The target is a winged helix-turn-helix transcriptional regulator from Sphingomonas: MDYLVAMDGTAALPILSALAQRTRLDAYLHLRDVHPKGLSSGEIAKTLGTPANTMSSHLLILARAGLITASRDGKTVYYHAEVGMAQRLADFLSAAEAVRHS

The starting design is a 73-residue minibinder: SEEEKQAELKALESDLADVKKLQKKYNKEYEDMAKAAKSEEVRKAIEADGAKLNTILNWQIDDFEDAIAEVKQ

Here is the predicted structure of the unmutated complex.
Amino acid sequence: MDYLVAMDGTAALPILSALAQRTRLDAYLHLRDVHPKGLSSGEIAKTLGTPANTMSSHLLILARAGLITASRDGKTVYYHAEVGMAQRLADFLSAAEAVRHS
Amino acid sequence: SEEEKQAELKALESDLADVKKLQKKYNKEYEDMAKAAKSEEVRKAIEADGAKLNTILNWQIDDFEDAIAEVKQ
């Protein structure tokens, strides 16, 4: 979602759903660890010990949720963590927790 | 080996079919969202998001097709 819309529970659900799978979570966290460097799907699959044949679909789900982006260098596609969206989610979750305690 | 080659081709062809199926699904979803948009500004943003995702989908399809061709040679 590229709109400048404040994050609320409705906007957070697709992002949380994209992360609610072991392979997608691990892929996102690995990309966050190497940020701003990008990795190809083959590099991510090799690092995670996951079959390469499922990684592309997982990366699409993450990209649709706005958690990663992609670029192309020659014939190779590189995926990058999108730190802005994760920060917006983190701020939303922290604010909800703070409101309940105040 | 030939067994390994055929297993690789089967996996790549399955992945290609999966990405093409996702492309059709996502293109339809973005089309439907754009048609339901309440303003031209929201419609254009939806279409831009869809175009960005479709570009990634096309890149993945190209990669699978290239990999399949390379294995077959």
């Amino acid at each position: 979602m590229d709109y400048l819309v404040a994050m609320d529970g409705t906007a957070a659900l697709p992002i949380l759903s994209a992360l609610a799978q072991r392979t997608r979570l691990d892929a996102y966290l690995h990309l966050r660890d190497v940020h701003p460097k990008g990795l190809s799907s083959g590099e991510i699959a090799k690092t995670l010990g996951t079959p390469a044949n499922t990684m592309s679909s997982h990366l699409l789900i993450l990209a649709r949720a706005g958690l990663i982006t992609a670029s192309r260098d020659g014939k190779t596609v590189y995926y990058h963590a999108e730190v802005g969206m994760a920060q917006r989610l983190a701020d939303f979750l922290s604010a909800a927790e703070a409101v309940r305690h105040s | 080996s030939e067994e390994e080659k055929q297993a690789e081709l089967k996996a790549l062809e399955s992945d290609l079919a999966d990405v093409k199926k996702l492309q059709k699904k996502y293109n339809k979803e973005y089309e439907d969202m754009a048609k339901a948009a309440k303003s031209e500004e929201v419609r254009k943003a939806i279409e831009a998001d869809g175009a960005k995702l479709n570009t990634i989908l096309n890149w993945q399809i190209d990669d699978f097709e290239d990999a399949i061709a390379e294995v077959k040679q």

The site spans a helical stretch of the target, including Asn53, Ser56, Leu60, Ala63 and Arg64, and neighbouring strands carrying Ala70, Ser71, Arg72, Val77 and Tyr79. The binder faces it with two helices. All structures and binding effects reported here come from prediction, not measurement. Each mutant is built from, and compared with, the best design so far, called the incumbent.

## Mutant 1: D63E

Asp63, on binder helix 2, only grazes target Lys75 and Val77. The binder with D63E is predicted to outbind the starting design by a wide margin and becomes the incumbent. Glu63 rests against Val77 and hydrogen-bonds to its backbone; the extra methylene probably brings the carboxylate within reach.

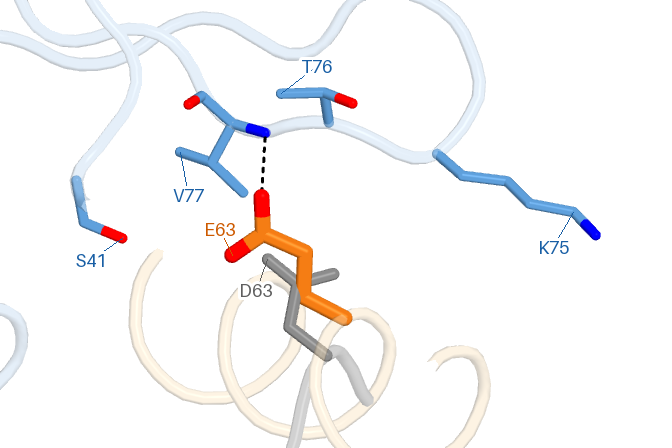
D63E, with the old side chain gray, the new one orange, and target Ser41, Lys75, Thr76 and Val77 blue. In every panel, a dashed line is a polar contact in that particular model; some don't hold up in repeat predictions, and the text doesn't count them.

## Mutant 2: W59N

Trp59, on binder helix 2, lies across target Ala70, Ser71, Arg72 and Val77. The W59N variant is modelled as much the weaker binder and is dropped. It cannot be placed reliably on the target, perhaps because a small polar amide cannot cover this strand surface.

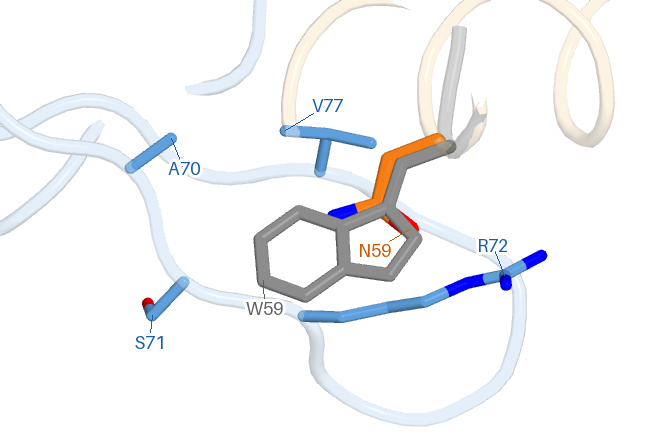
W59N laid onto the earlier pose, beside target Ala70, Ser71, Arg72 and Val77.

## Mutant 3: L53H

Leu53, on binder helix 2, sits against target Leu60, Ala63 and Arg64. Following L53H, predicted binding is reduced, so leucine stays. His53 keeps only the Arg64 contact, and its rigid, polar ring may fit this spot poorly.

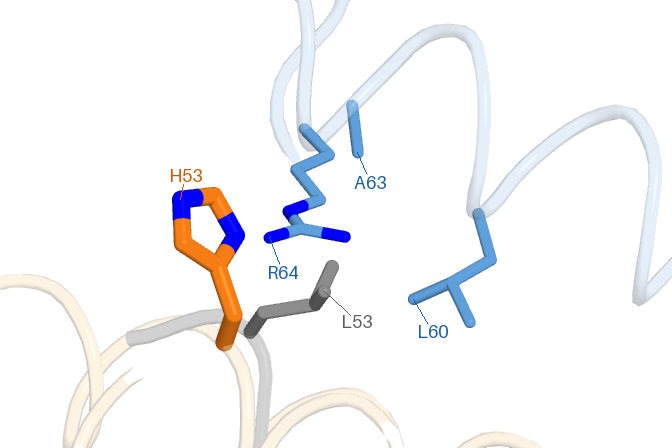
L53H with target Leu60, Ala63 and Arg64.

## Mutant 4: E63M

E63M replaces the binder glutamate that bonds to the backbone of target Val77. The computed interface is far worse than the incumbent's. Met63 merely brushes target Ser41, Ser56 and Lys75, suggesting that length is of little use without a good hydrogen-bond acceptor.

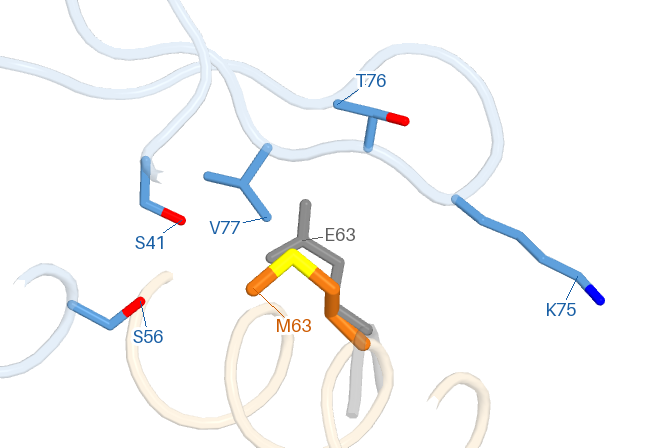
E63M with target Ser41, Ser56, Lys75 and Val77.

## Mutant 5: Q60M

Gln60, on binder helix 2, contacts target Ser56 and Leu60 and hydrogen-bonds to Tyr79 and the Ser56 backbone. Per the model, binding after Q60M moves sharply downward. No dependable pose emerges, probably because methionine, though similar in size, cannot replace the amide's hydrogen bonds.

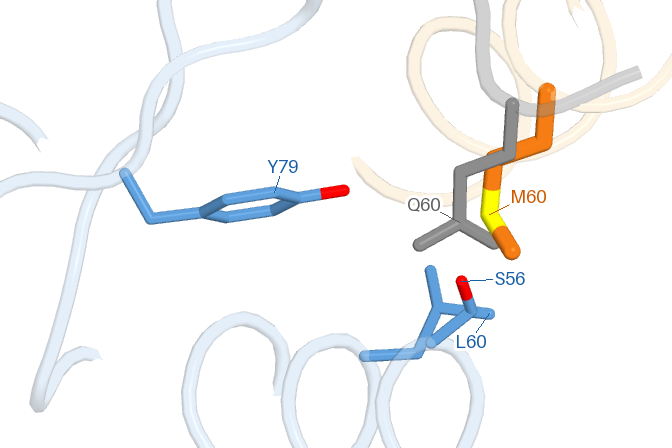
Q60M laid onto the earlier pose, beside target Ser56, Leu60 and Tyr79.

## Mutant 6: L53T

L53T puts a smaller residue where binder Leu53 meets target Leu60, Ala63 and Arg64. Predicted binding holds steady, and the incumbent stays. Threonine, like histidine, retains only Arg64, so histidine's penalty more likely comes from its ring than from lost contacts.

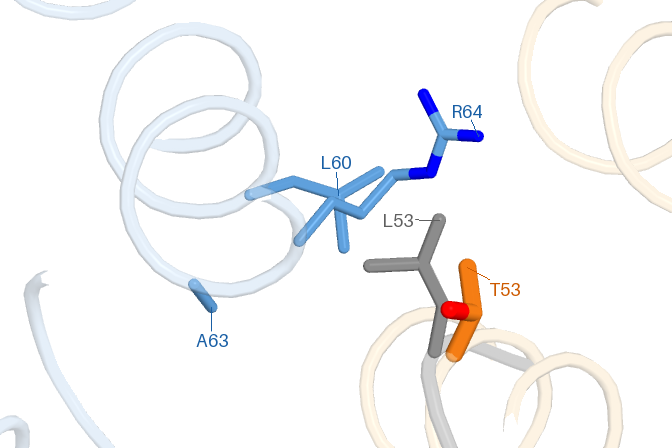
L53T with target Leu60, Ala63 and Arg64.

## Mutant 7: W59M

Binder Trp59 covers target Ala70, Ser71, Arg72 and Val77. The binder with W59M is expected to roughly match the incumbent and is not adopted. Met59 covers the same residues, while binder Asp66 gains a salt bridge to Arg72. A long hydrophobic chain can apparently stand in for the ring, possibly helped by that bridge.

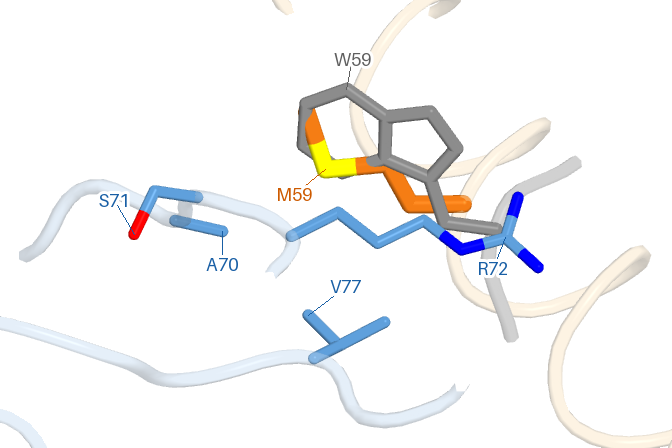
W59M with target Ala70, Ser71, Arg72 and Val77.

## Mutant 8: E29Q

Glu29, on binder helix 1, forms a salt bridge with target Arg64. The E29Q variant is modelled as neither stronger nor weaker, so glutamate remains. Gln29 hydrogen-bonds to the same arginine, suggesting that a neutral polar partner suffices.

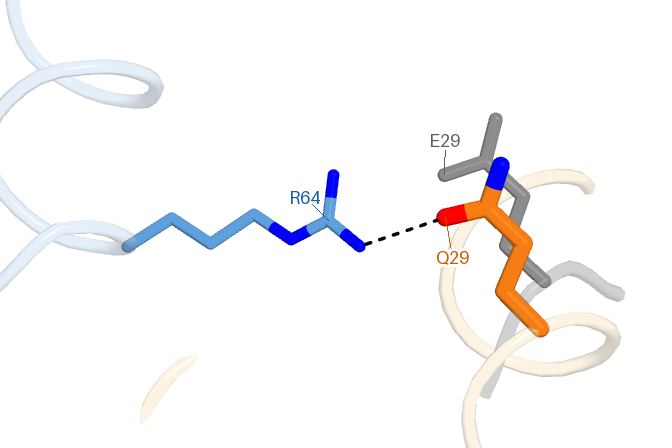
E29Q with target Arg64.

## Mutant 9: D15G

Asp15, on binder helix 1, leans on target Asn53. Following D15G, predicted binding is enhanced, and the incumbent becomes D15G/D63E. Gly15 scarcely reaches Asn53, but binder Ala11 now settles against it. Removing the side chain may let this part of the helix sit more comfortably, despite glycine's usual cost to helix stability.

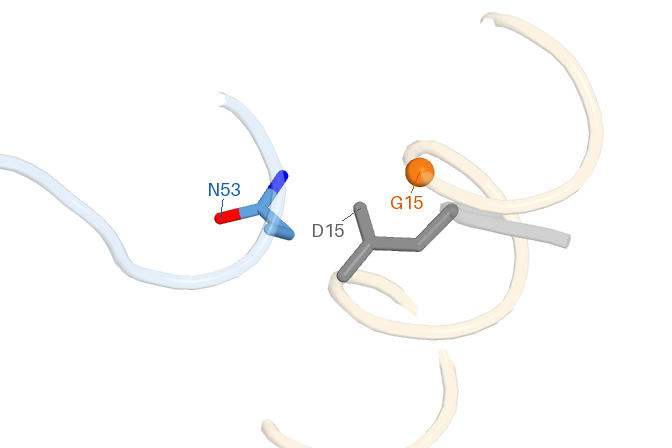
D15G with target Asn53.

## Mutant 10: W59N

W59N, now on the Gly15 background, removes the binder ring that covers target Ala70, Ser71, Arg72 and Val77. The computed interface is far worse than the incumbent's. Again the binder finds no convincing placement, consistent with a need for nonpolar bulk here.

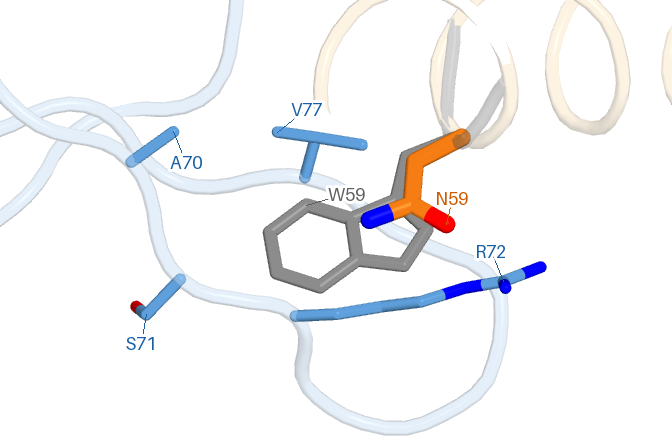
W59N laid onto the earlier pose, beside target Ala70, Ser71, Arg72 and Val77.

## Mutant 11: F64S

Phe64, on binder helix 2, rests on target Asn53 and Ser56. Modelled binding after F64S moves neither up nor down, and phenylalanine is kept. Ser64 makes no lasting target contact, while binder Asp66 gains one with target Lys75. Either the ring adds little on this polar patch or the new contact offsets its loss.

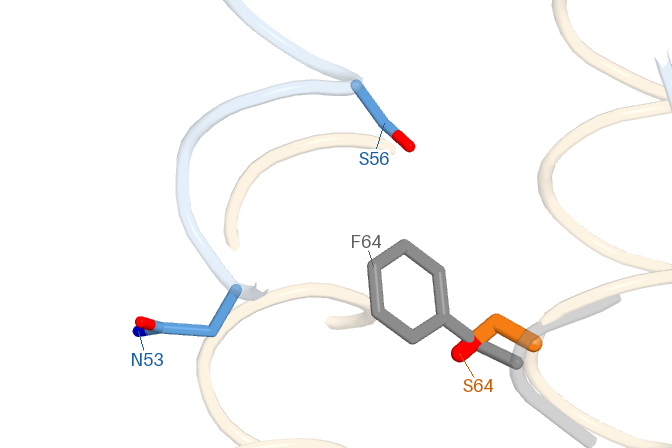
F64S with target Asn53 and Ser56.

## Mutant 12: A11S

Ala11, on binder helix 1, touches target Asn53 and hydrogen-bonds to it through its own backbone. With A11S, predicted binding is about unchanged, so alanine stays. Ser11 only skims Asn53; the contacts do not explain why this costs nothing evident.

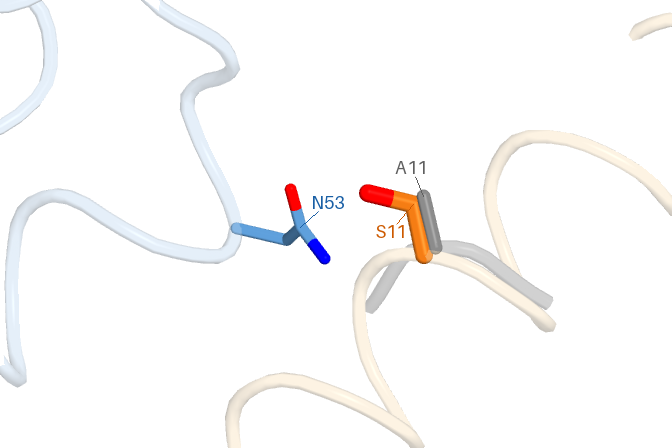
A11S with target Asn53.

## Mutant 13: D66N

Asp66, on binder helix 2, makes glancing contact with target Lys75. The binder with D66N is predicted to be about level with the incumbent and is set aside. Asn66 lies more fully against the lysine, so neither that contact nor the charge appears decisive.

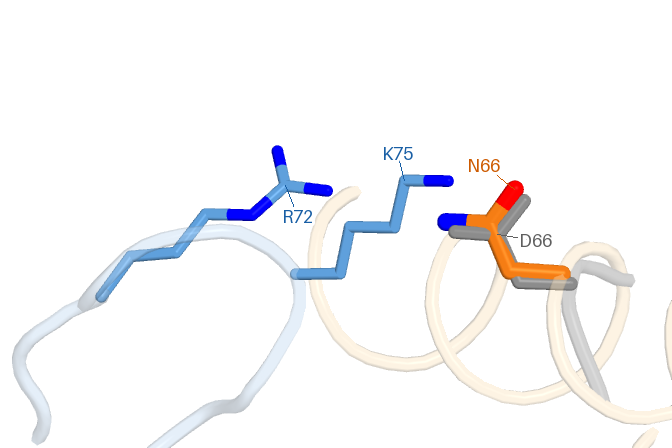
D66N with target Arg72 and Lys75.

## Mutant 14: E63Q

In the incumbent, binder Glu63 contacts target Thr76 and Val77 and bonds to the Val77 backbone. The E63Q variant is computed to be a far weaker binder, with no trustworthy pose. Glutamine has nearly the same shape, which points to the charge: a carboxylate generally accepts a stronger hydrogen bond from a backbone NH.

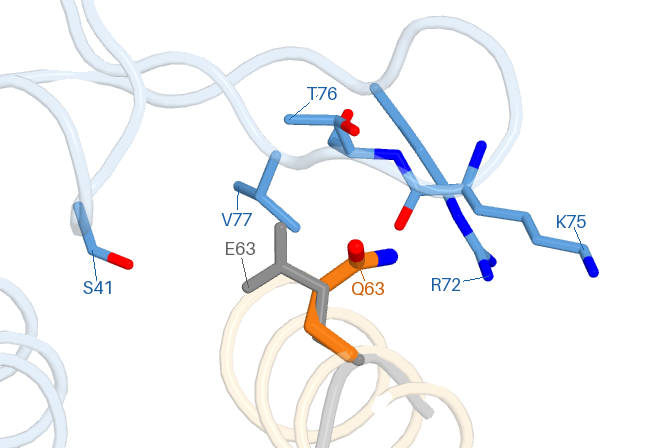
E63Q laid onto the earlier pose, beside target Arg72, Lys75, Thr76 and Val77.

## Mutant 15: Q60M

Q60M, now alongside Gly15, removes the binder amide linking target Tyr79 and the Ser56 backbone. Predicted binding is greatly reduced. The placement is again uncertain, which supports the view that these hydrogen bonds anchor helix 2.

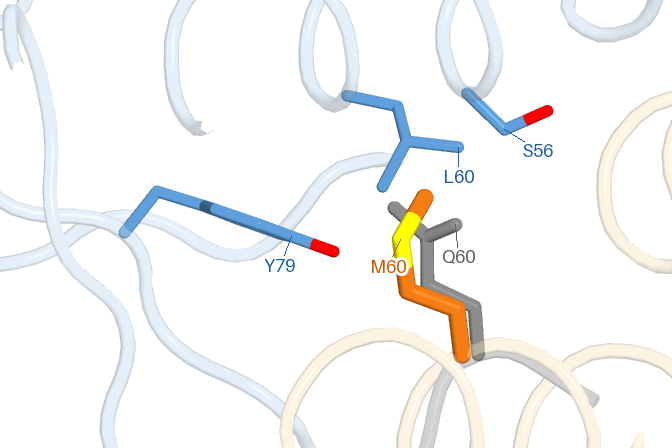
Q60M with target Ser56, Leu60 and Tyr79.

## Mutant 16: E63R

E63R reverses the binder's charge beside target Thr76 and Val77. The modelled interface falls far below the incumbent's, and no reliable pose is found. Arginine's side chain cannot accept the backbone hydrogen bond and may be repelled by target Arg72 and Lys75.

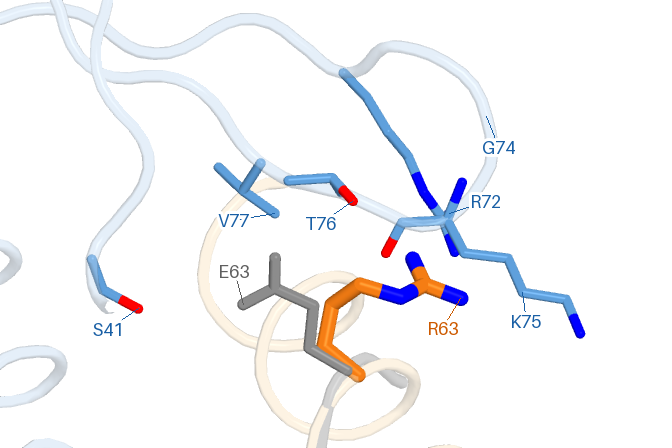
E63R laid onto the earlier pose, beside target Arg72, Lys75, Thr76 and Val77.

## Mutant 17: L53W

L53W enlarges the binder side chain facing target Leu60, Ala63 and Arg64. Per the model, binding moves steeply downward. Trp53 keeps those contacts, but binder Trp59 loses target Ala70 and binder Phe64 loses target Asn53. The bulky ring probably wedges helix 2 out of position.

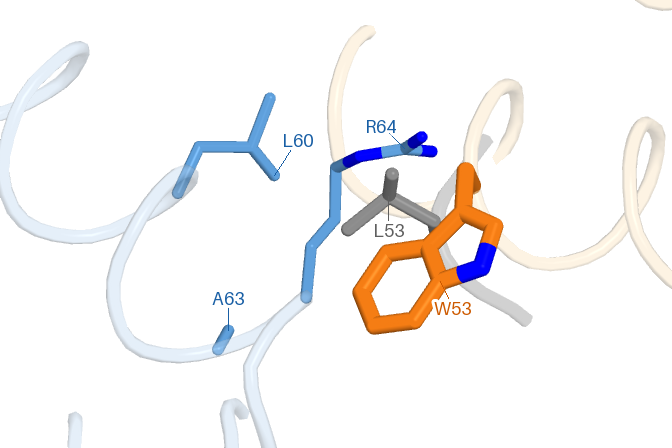
L53W with target Leu60, Ala63 and Arg64.

## Mutant 18: L57A

Leu57, on binder helix 2, presses against target Leu60. With L57A, predicted binding improves, and the mutation is kept. Ala57 still touches Leu60, while on binder helix 1, Val19 gains target Ser56 and Ser57, and Leu22 gains target Ile61. The smaller side chain probably lets helix 1 close in.

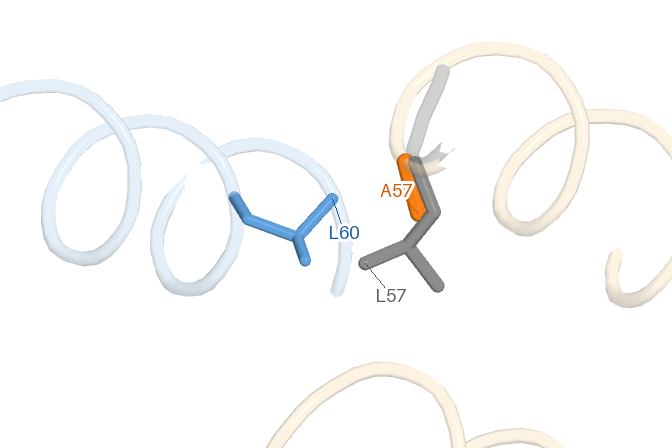
L57A with target Leu60.

## The resulting design

The best design overall is D15G/L57A/D63E, predicted to bind far better than the start, with a confidently modelled interface: SEEEKQAELKALESGLADVKKLQKKYNKEYEDMAKAAKSEEVRKAIEADGAKLNTIANWQIDEFEDAIAEVKQ

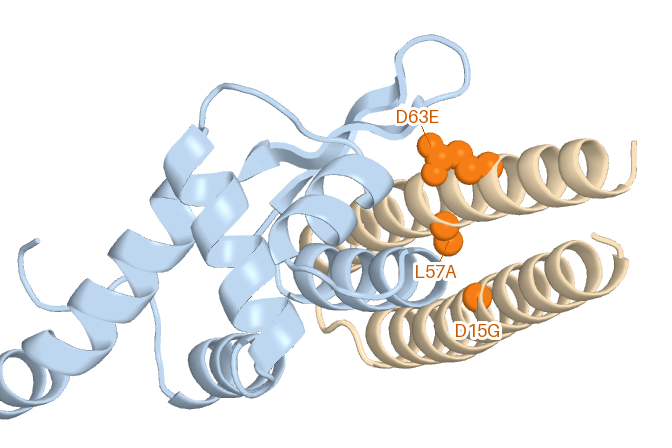
The whole final complex, with the target pale blue, the binder pale orange and side chains that differ from the start as orange spheres.

## What this target wants

The predictions favor three anchors on binder helix 2. Position 59 needs a large hydrophobic side chain, tryptophan or methionine, over the target's strands. Position 60 favors glutamine, bonding to target Tyr79 and the Ser56 backbone. Position 63 favors glutamate, which seems to have both the reach and the charge for the backbone of target Val77.

Against the target's helix, the predictions favor modest size: glycine at binder position 15, alanine at 57, and leucine or threonine at 53. Binder positions 11, 29, 64 and 66 each tolerate the one alternative tried. The choices to avoid, by these predictions, are histidine and especially tryptophan at 53, asparagine at 59, methionine at 60, and a shorter, neutral or positive side chain at 63.